# Designing an antibody Fv against a cytoplasmic protein from Actinoplanes

The target is a cytoplasmic protein from Actinoplanes, possibly one domain of it: MGIHDILEGKKHWRAHVARIKALPPDYRIVYQEMQKYLFKVGPVDLVDGRLFAGILDFFEEGAAAGTGVLDLIGPDVAAFTDGLIKDSPTYADLYQQSLAKKAKEAADRPTRP

The starting Fv, numbered sequentially along each chain: VH: QVQLLESGAELARPGASVKLSCKASGYTITLYTIQWVRQRPGQGLEWIGAIISYNGNTRYSQKFKGKATLTADTSSSTASMQLSSLASEDSAVYYCARRSLSESYWGQGTSVTVSS VL: DIQMTQSPSSLSASLGGKVTITCKANQDVGNYLAWYQHKPGKGPRLLIYYASSLASGISSRFSGSGSGRDYSFSISNLEPEDAATYYCLQNGGTTNTFGGGTKLEIK

Co-folded model of the target and the binder:
Amino acid sequence: MGIHDILEGKKHWRAHVARIKALPPDYRIVYQEMQKYLFKVGPVDLVDGRLFAGILDFFEEGAAAGTGVLDLIGPDVAAFTDGLIKDSPTYADLYQQSLAKKAKEAADRPTRP
Amino acid sequence: QVQLLESGAELARPGASVKLSCKASGYTITLYTIQWVRQRPGQGLEWIGAIISYNGNTRYSQKFKGKATLTADTSSSTASMQLSSLASEDSAVYYCARRSLSESYWGQGTSVTVSS
Amino acid sequence: DIQMTQSPSSLSASLGGKVTITCKANQDVGNYLAWYQHKPGKGPRLLIYYASSLASGISSRFSGSGSGRDYSFSISNLEPEDAATYYCLQNGGTTNTFGGGTKLEIK
């Protein structure tokens, strides 16, 4: 990991934080709680940051239109968040699939006395 | 990249209605807020309203309440504006736009001409 | 709806000079104030957002300032390409409002 890689990662993180801080207060609070929730659920789509970027884009668009955050996403923040990831596998899902595959391969393997 | 493609030019009689469309592409998630703006010949920009694709919630400037009706279809990523009871004053170029905090994206504009 | 008063309505200036345009709202917009450039045959272009922040890819020759109800926008070191109509837009209320526009000519 070179100095260039460190500076680019730090710059992207600062830009992300700056975008969050630029949101109106109601949006910022809701975004931060969604972020915590999504890290806890662990959908695999988190790894490239595109889901967070997409949510932030949508929040910024609502804020720019003058819309309050709950008017944008509805009063049930958890329902909105779950809807975004309903078709996304989680790390736990992938682990169970891997365990099931390994168990099937072991059951199909010839046994010897 | 976000792109907005508007429907083609409209020619209408006074009292008619037209429906303009705006197809959005380039979103990371299929949620968007589309704003609508018009410019009459020789006049400034006028903000019409906005629509949230997620729940269909709308906001209209007072001038366009009863004139404009915004809808959105998330399955086709298309926002639409219906203009009713057209009058000569409604002849204009109509834009759809998406606006983040630091960037804006605009359709090419749809010309509406109302003539008797 | 929040009313925006933009001044002046038109202006002429020389290459290399500086111009300043103002917008006044009839109520506090909390720095939710943007500035747009609009040229014939093109969609508007966002220059400044949140009163003073440069939009992506915009030259630092453009600047914005102000708070509350009173906002200013400036272009320094004028170039021929700056000939356009400029608009403020408030997005601090439940609806948005454009100012009346300022047509800038470069002589």

Every structure here is modelled, and every effect on binding comes from a computed interface score rather than an experiment.

## Round 1: heavy-chain Y54F + light-chain N96D

Problem: The starting design is the first template. What happens when CDR-H2 loses a hydroxyl and CDR-L3 gains a negative charge?

Solution: The pair is predicted to be very harmful. In the template, heavy-chain Tyr54 rests against target Phe58, Ile73 and Phe80, while light-chain Asn96 hydrogen-bonds to the backbone of target Ala64. The variant cannot be placed reliably, so neither swap can be singled out.

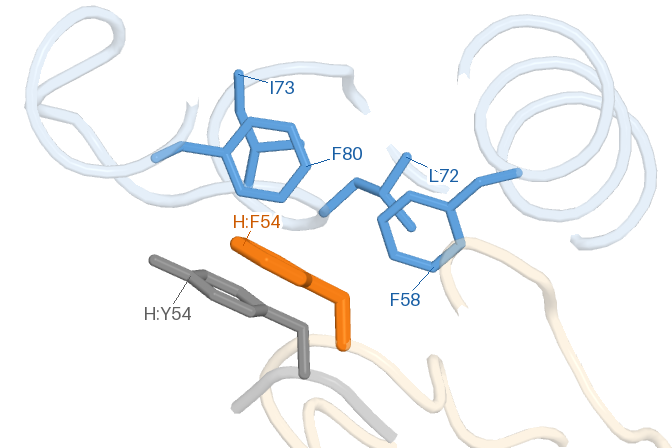
Heavy-chain Y54F on the earlier pose, with the old side chain gray, the new one orange and target Phe58, Leu72, Ile73 and Phe80 blue. Only one of the repeated predictions is pictured each time, with dashes for its possible hydrogen bonds; the discussion ignores those that don't recur across predictions.

## Round 2: heavy-chain R99K + light-chain N91T

Problem: Do conservative swaps in the CDR3 loops matter?

Solution: The variant is inferior by the score. Heavy-chain Arg99 and light-chain Asn91 both pack against target Ala64, and Asn91 also bonds to its backbone. Their replacements only graze the target, and heavy-chain Arg98 loses its salt bridge to target Asp57. New hydrogen bonds to target Ala65 and Thr67 apparently fail to compensate.

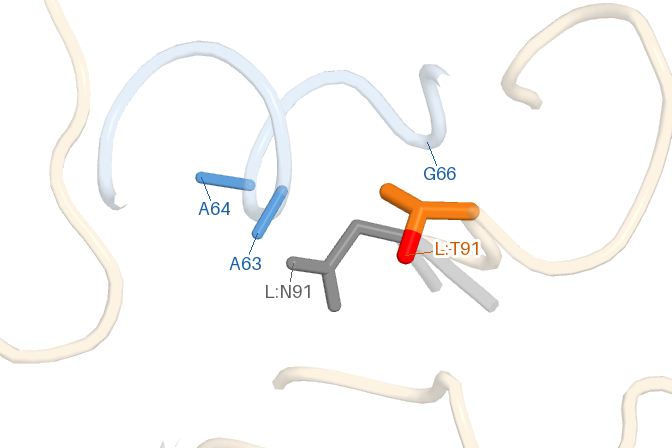
Light-chain N91T beside target Ala63, Ala64 and Gly66.

## Round 3: heavy-chain L31W + R59F + light-chain N96L

Problem: How do two aromatics and a leucine fare?

Solution: They are far inferior by the score. The swaps alter heavy-chain Leu31, which lies against target Phe58, Phe80 and Leu84, and remove the groups that let heavy-chain Arg59 pair with target Asp71 and light-chain Asn96 bond to target Ala64. With no dependable pose, the cause stays open.

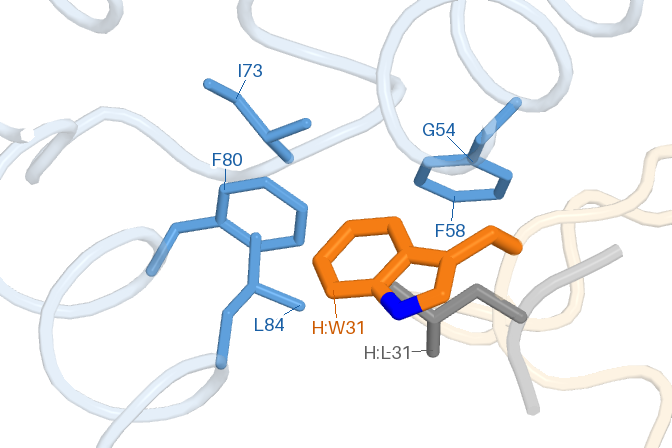
Heavy-chain L31W on the earlier pose, near target Phe58, Phe80 and Leu84.

## Round 4: heavy-chain Y32V + R99H + light-chain N96F

Problem: What if CDR-H1 gives up a ring and each CDR3 acquires one?

Solution: The prediction is of great harm. In the template, heavy-chain Tyr32 only brushes target Phe58 and Glu61, while heavy-chain Arg99 and light-chain Asn96 engage target Ala64. The variant's placement is too uncertain for contacts to explain the result.

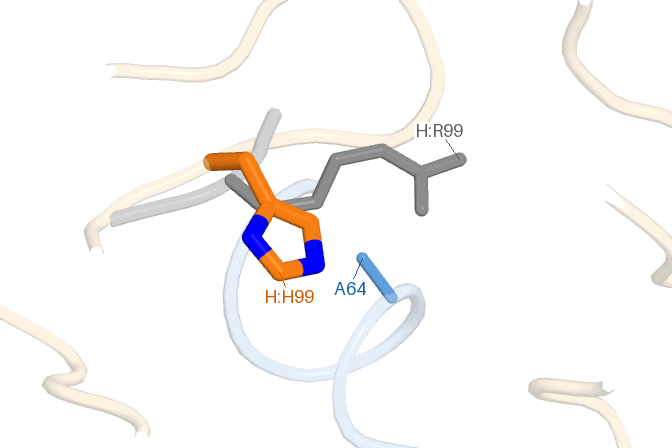
Heavy-chain R99H on the earlier pose, beside target Ala64.

## Round 5: heavy-chain Y27L + light-chain Y32W

Problem: What follows from replacing a tyrosine in each CDR1?

Solution: By the score, the result is far inferior. Heavy-chain Tyr27 hardly reaches target Glu61, and light-chain Tyr32 leans on Pro24 in a target loop. These tyrosines may help shape their own loops, but no trustworthy complex emerges to test that idea.

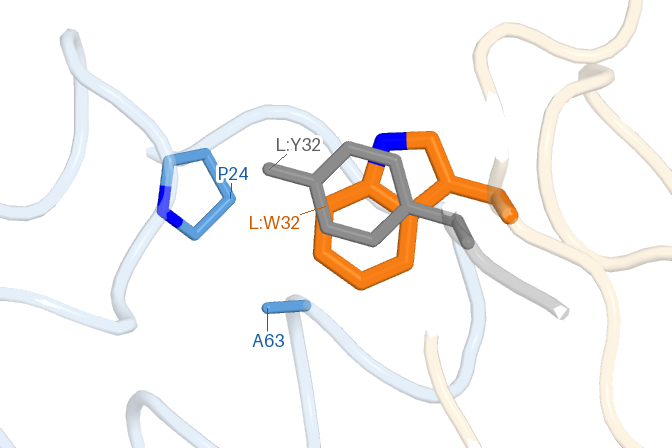
Light-chain Y32W with target Pro24 and Ala63.

## Round 6: heavy-chain T33W + Y54R + R98E

Problem: How does the design respond to added bulk in CDR-H1 and altered charges in CDR-H2 and CDR-H3?

Solution: These swaps are predicted to be very harmful. Heavy-chain Thr33 contacts target Glu61, heavy-chain Tyr54 covers a hydrophobic patch, and heavy-chain Arg98 forms salt bridges with target Asp57 and Glu61. A glutamate facing those acids would plausibly be repelled, though the variant has no reliable pose and any of the swaps could contribute.

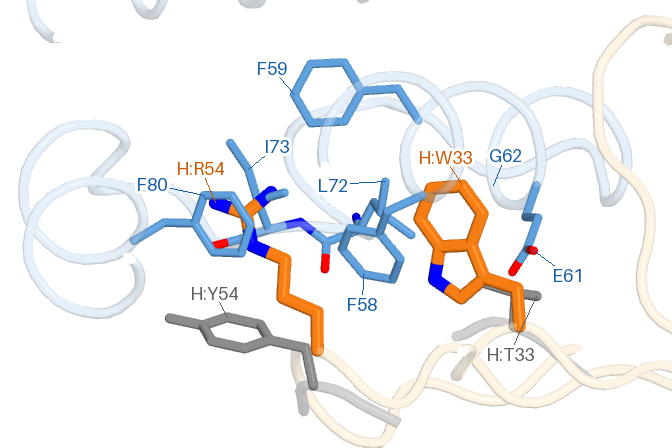
Heavy-chain T33W + Y54R on the earlier pose, near target Phe58, Glu61, Ile73 and Phe80.

## Round 7: heavy-chain T33V + R99N

Problem: What comes of trading a hydroxyl for a methyl in CDR-H1 and an arginine for a short amide in CDR-H3?

Solution: The pair is predicted to be helpful, and this variant becomes the template. Heavy-chain Val33 keeps the backbone hydrogen bond to target Glu61 and adds packing against target Phe58, a natural partner for a nonpolar side chain.

Heavy-chain Asn99 touches the target only lightly, but its neighbours Ser100 and Ser102 now hydrogen-bond to target Glu60, and Ser100 packs against target Glu61. Together the gains seem to outweigh the lost bond between light-chain Asn91 and target Ala64.

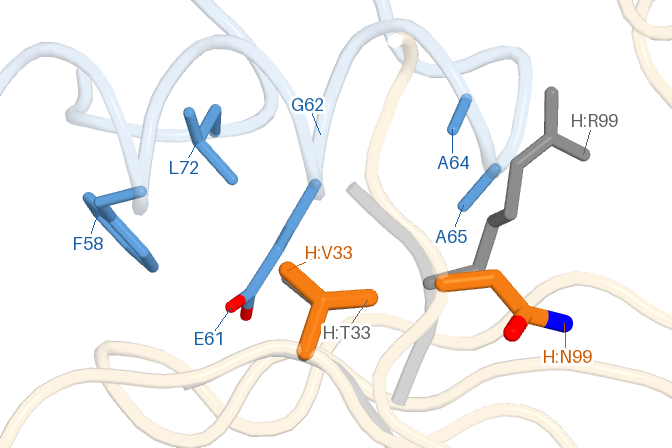
Heavy-chain T33V + R99N with target Phe58, Glu61 and Ala64.

## Round 8: heavy-chain V33N + N99L + light-chain T94S

Problem: What if the newly changed positions exchange polarity while CDR-L3 sheds a methyl?

Solution: This design is inferior to the template by the score. The pose shifts, and heavy-chain Asn33 still meets target Glu61 but lacks valine's backbone bond and its packing with target Phe58, which may explain the decline. Heavy-chain Leu99 and light-chain Ser94, like their predecessors, make only glancing contact.

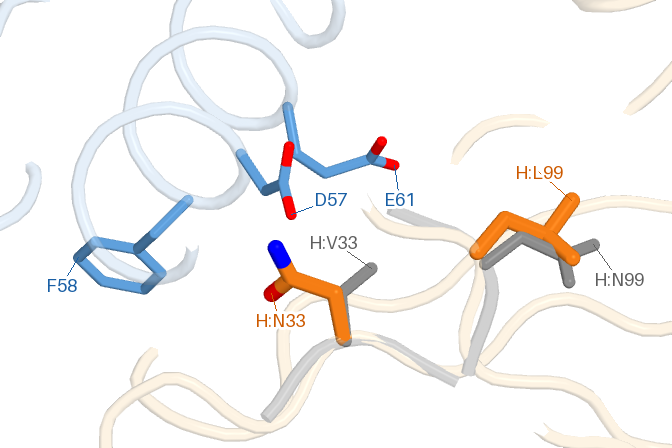
Heavy-chain V33N + N99L near target Asp57, Phe58 and Glu61, with the old binder laid onto the new pose.

## Round 9: heavy-chain Y54V + R59H + N99T

Problem: How do shorter side chains in CDR-H2 and a threonine in CDR-H3 perform?

Solution: The set is predicted to be strongly harmful. Heavy-chain Val54 loses the tyrosine's packing with target Ile73 and Phe80, probably for lack of reach. Heavy-chain His59 rests on target Thr67 instead of pairing with Asp71. Heavy-chain Thr99 stays peripheral, while nearby Ser102 loses its backbone bond to target Glu60.

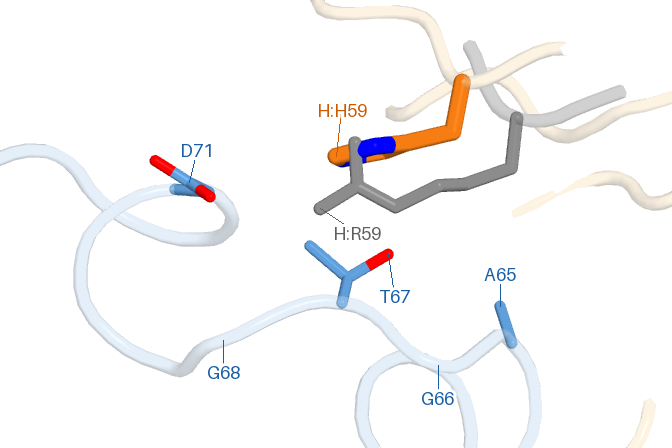
Heavy-chain R59H with target Ala65, Thr67 and Asp71.

## Round 10: heavy-chain V33K + R59L + light-chain T94F

Problem: What happens when CDR-H1 gains a positive charge, CDR-H2 loses one and CDR-L3 takes a ring?

Solution: The score rates this variant far inferior, and no credible pose is found. Lysine may be too long and polar for the place heavy-chain Val33 occupies against target Phe58 and Glu61. However, heavy-chain Arg59's charge also disappears from beside target Asp71, and the scarcely engaged light-chain Thr94 gives way to something much bulkier.

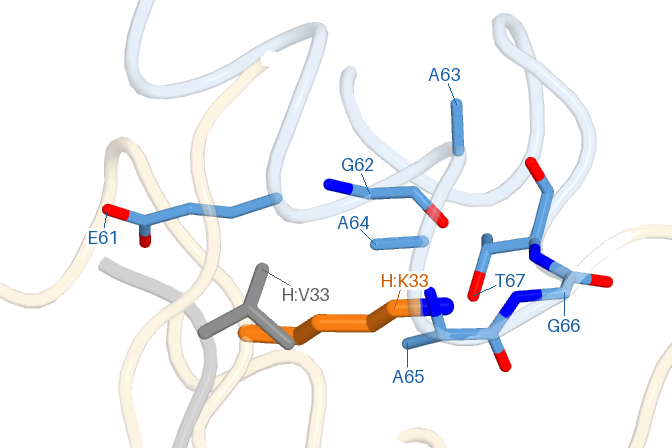
Heavy-chain V33K on the earlier pose, near target Glu61, Gly62, Ala65 and Thr67.

## Round 11: heavy-chain V33H + S102G + light-chain N96I

Problem: What do histidine in CDR-H1, glycine in CDR-H3 and isoleucine in CDR-L3 do together?

Solution: Their predicted effect is harmful. Heavy-chain His33 keeps the backbone bond to target Glu61 and bonds to target Thr67, but gives up packing with target Phe58. Heavy-chain Gly102 loses serine's hold on target Glu60, and light-chain Ile96 merely skims target Ala65 instead of bonding to Ala64. Heavy-chain Asn55 and Asn57 also lose bonds to the target backbone.

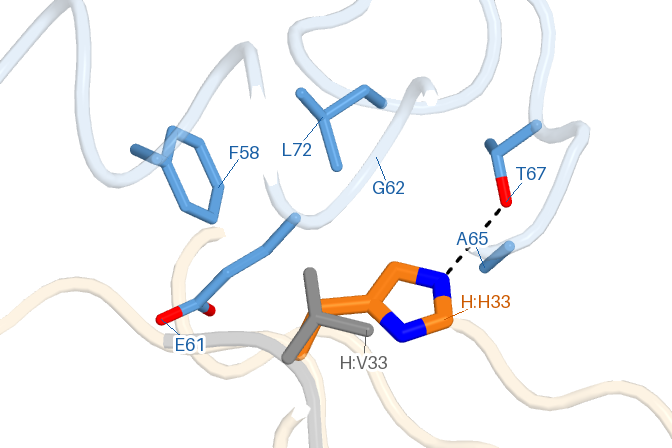
Heavy-chain V33H with target Phe58, Glu61 and Thr67.

## Round 12: heavy-chain Y32M + S102Y

Problem: What if CDR-H1 loses a tyrosine and CDR-H3 gains one?

Solution: The template remains superior by the score. Heavy-chain Met32 is as marginal as the tyrosine it replaces. Heavy-chain Tyr102 bonds to target Arg19 and lies against Arg19 and Glu60, but the serine hydrogen bonds to target Glu60 vanish, as does heavy-chain Arg59's salt bridge. The new contacts seem not to repay those losses.

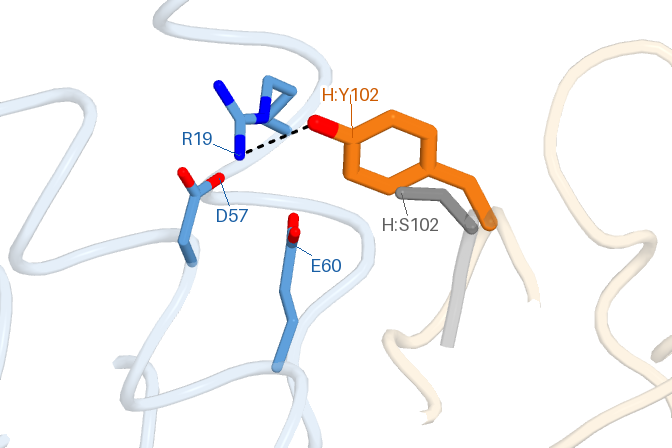
Heavy-chain S102Y with target Arg19, Asp57 and Glu60.

## Round 13: heavy-chain S100L + light-chain N91P

Problem: How do leucine and proline fare in place of polar CDR3 residues?

Solution: Severe harm is predicted. Heavy-chain Ser100 bonds to target Glu60, whereas leucine there finds no lasting contact, and light-chain Pro91 retains only a trace of the packing with target Ala64. The pose moves and heavy-chain Val33 loses its backbone bond, suggesting a disturbance beyond the swapped sites.

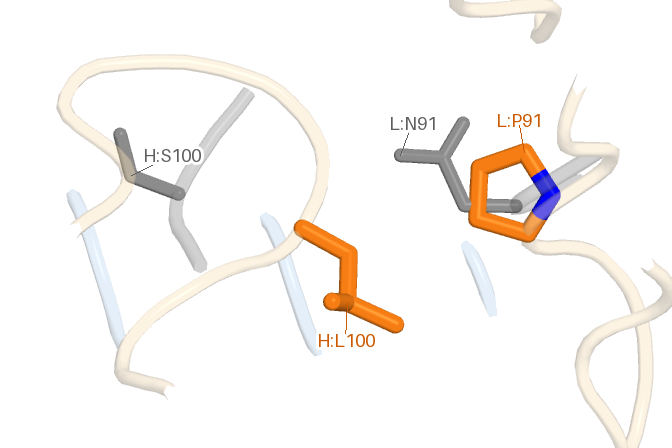
Heavy-chain S100L + light-chain N91P, with the old binder laid onto the new pose and no target residue near enough to draw.

## Round 14: heavy-chain I29F + L31F + Y32F

Problem: What does a cluster of phenylalanines do in CDR-H1?

Solution: This variant is superior by the score and becomes the template. Heavy-chain Phe29 keeps contact with target Gly54 and Ile55 and extends to Phe58 and Leu84. Heavy-chain Phe31 adds target Leu84 to Phe58 and Phe80, while heavy-chain Phe32 remains peripheral. Fuller coverage of this hydrophobic surface probably outweighs contacts lost at target Arg50, Glu60 and Glu61, though no swap is tested alone.

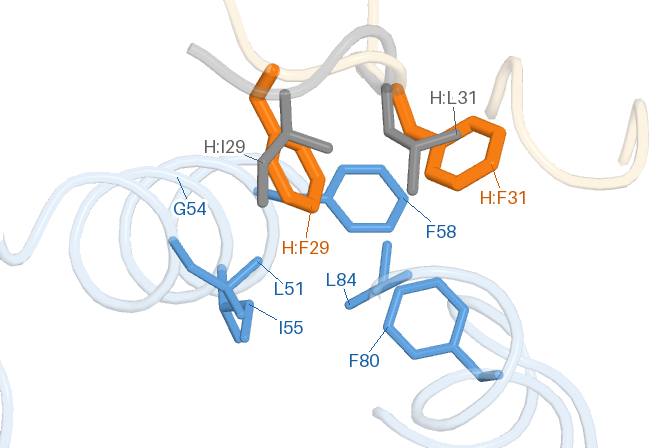
Heavy-chain I29F + L31F with target Gly54, Ile55, Phe58, Phe80 and Leu84.

## Round 15: heavy-chain Y54P + N99S

Problem: What results from proline in CDR-H2 and serine in CDR-H3?

Solution: The swaps are predicted to be harmful. Heavy-chain Pro54 makes no persistent contact where tyrosine covers target Ile73 and Phe80, a likely cost. Heavy-chain Ser99 is as loosely engaged as asparagine, and heavy-chain Ser102 loses its hydrogen bond to target Glu60.

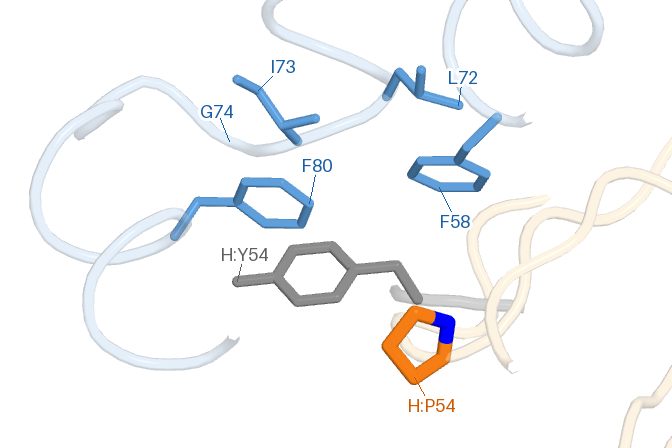
Heavy-chain Y54P with target Phe58, Leu72, Ile73 and Phe80.

## Round 16: light-chain N91F + N96L

Problem: What if two CDR-L3 asparagines give way to hydrophobic residues?

Solution: The change is predicted to be helpful and is kept. Light-chain Phe91 maintains packing with target Ala64, and light-chain Leu96 trades a bond to that residue's backbone for packing with target Ala65. Nonpolar side chains plausibly suit these alanine methyls.

Heavy-chain Arg59 exchanges its salt bridge with target Asp71 for a bond to the Ala65 backbone, light-chain Tyr50 bonds to the backbone of target Ala22, and heavy-chain Ser100 loses its bond to target Glu60. Light-chain N96L also appears in round 3, so a poor combination need not condemn each member.

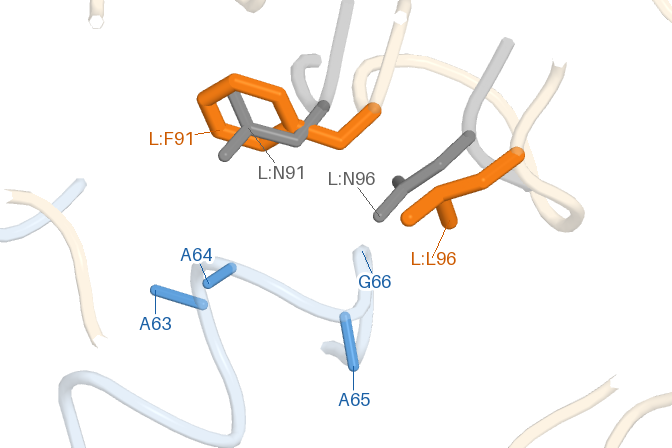
Light-chain N91F + N96L with target Ala63, Ala64, Ala65 and Gly66.

## The final design

The best design comes from round 16 and is far superior to the start by the score. It carries heavy-chain I29F + L31F + Y32F + T33V + R99N and light-chain N91F + N96L.

Its sequence: VH: QVQLLESGAELARPGASVKLSCKASGYTFTFFVIQWVRQRPGQGLEWIGAIISYNGNTRYSQKFKGKATLTADTSSSTASMQLSSLASEDSAVYYCARNSLSESYWGQGTSVTVSS VL: DIQMTQSPSSLSASLGGKVTITCKANQDVGNYLAWYQHKPGKGPRLLIYYASSLASGISSRFSGSGSGRDYSFSISNLEPEDAATYYCLQFGGTTLTFGGGTKLEIK

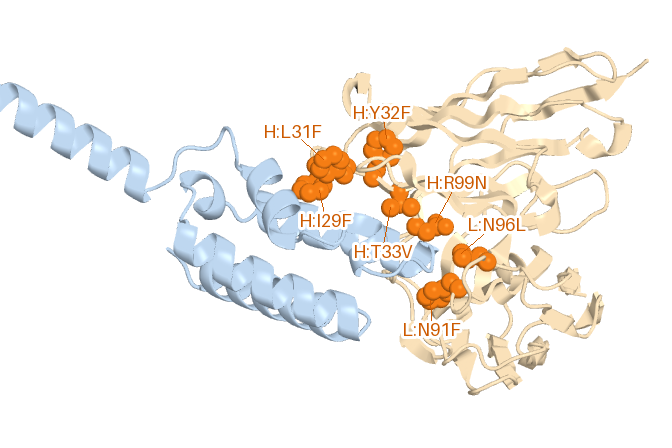
The final complex, with the target pale blue, the binder pale orange and side chains that differ from the start as orange spheres.

## What this target wants from a binder

The predictions favor broad hydrophobic cover over target Ile55, Phe58, Ile73, Phe80 and Leu84, supplied by aromatics at heavy-chain positions 29, 31 and 54 and a compact valine at 33. They also favor light-chain Phe91 and Leu96, as a pair, against target Ala64 and Ala65.

Around this packing, the favored designs keep heavy-chain Arg98 paired with target Glu61, heavy-chain Asn55 and Asn57 bonded to the target backbone around Asp71, and small serines at heavy-chain positions 100 and 102 near target Glu60. The salt bridge to target Asp71 appears dispensable when heavy-chain Arg59 finds other partners.

The predictions disfavor combinations that put larger or more polar residues at heavy-chain position 33, remove the aromatic ring at 54, reverse the charge at 98, or replace heavy-chain Arg59, Ser100 or Ser102. Because every round combines swaps, each of these single-position preferences remains an inference.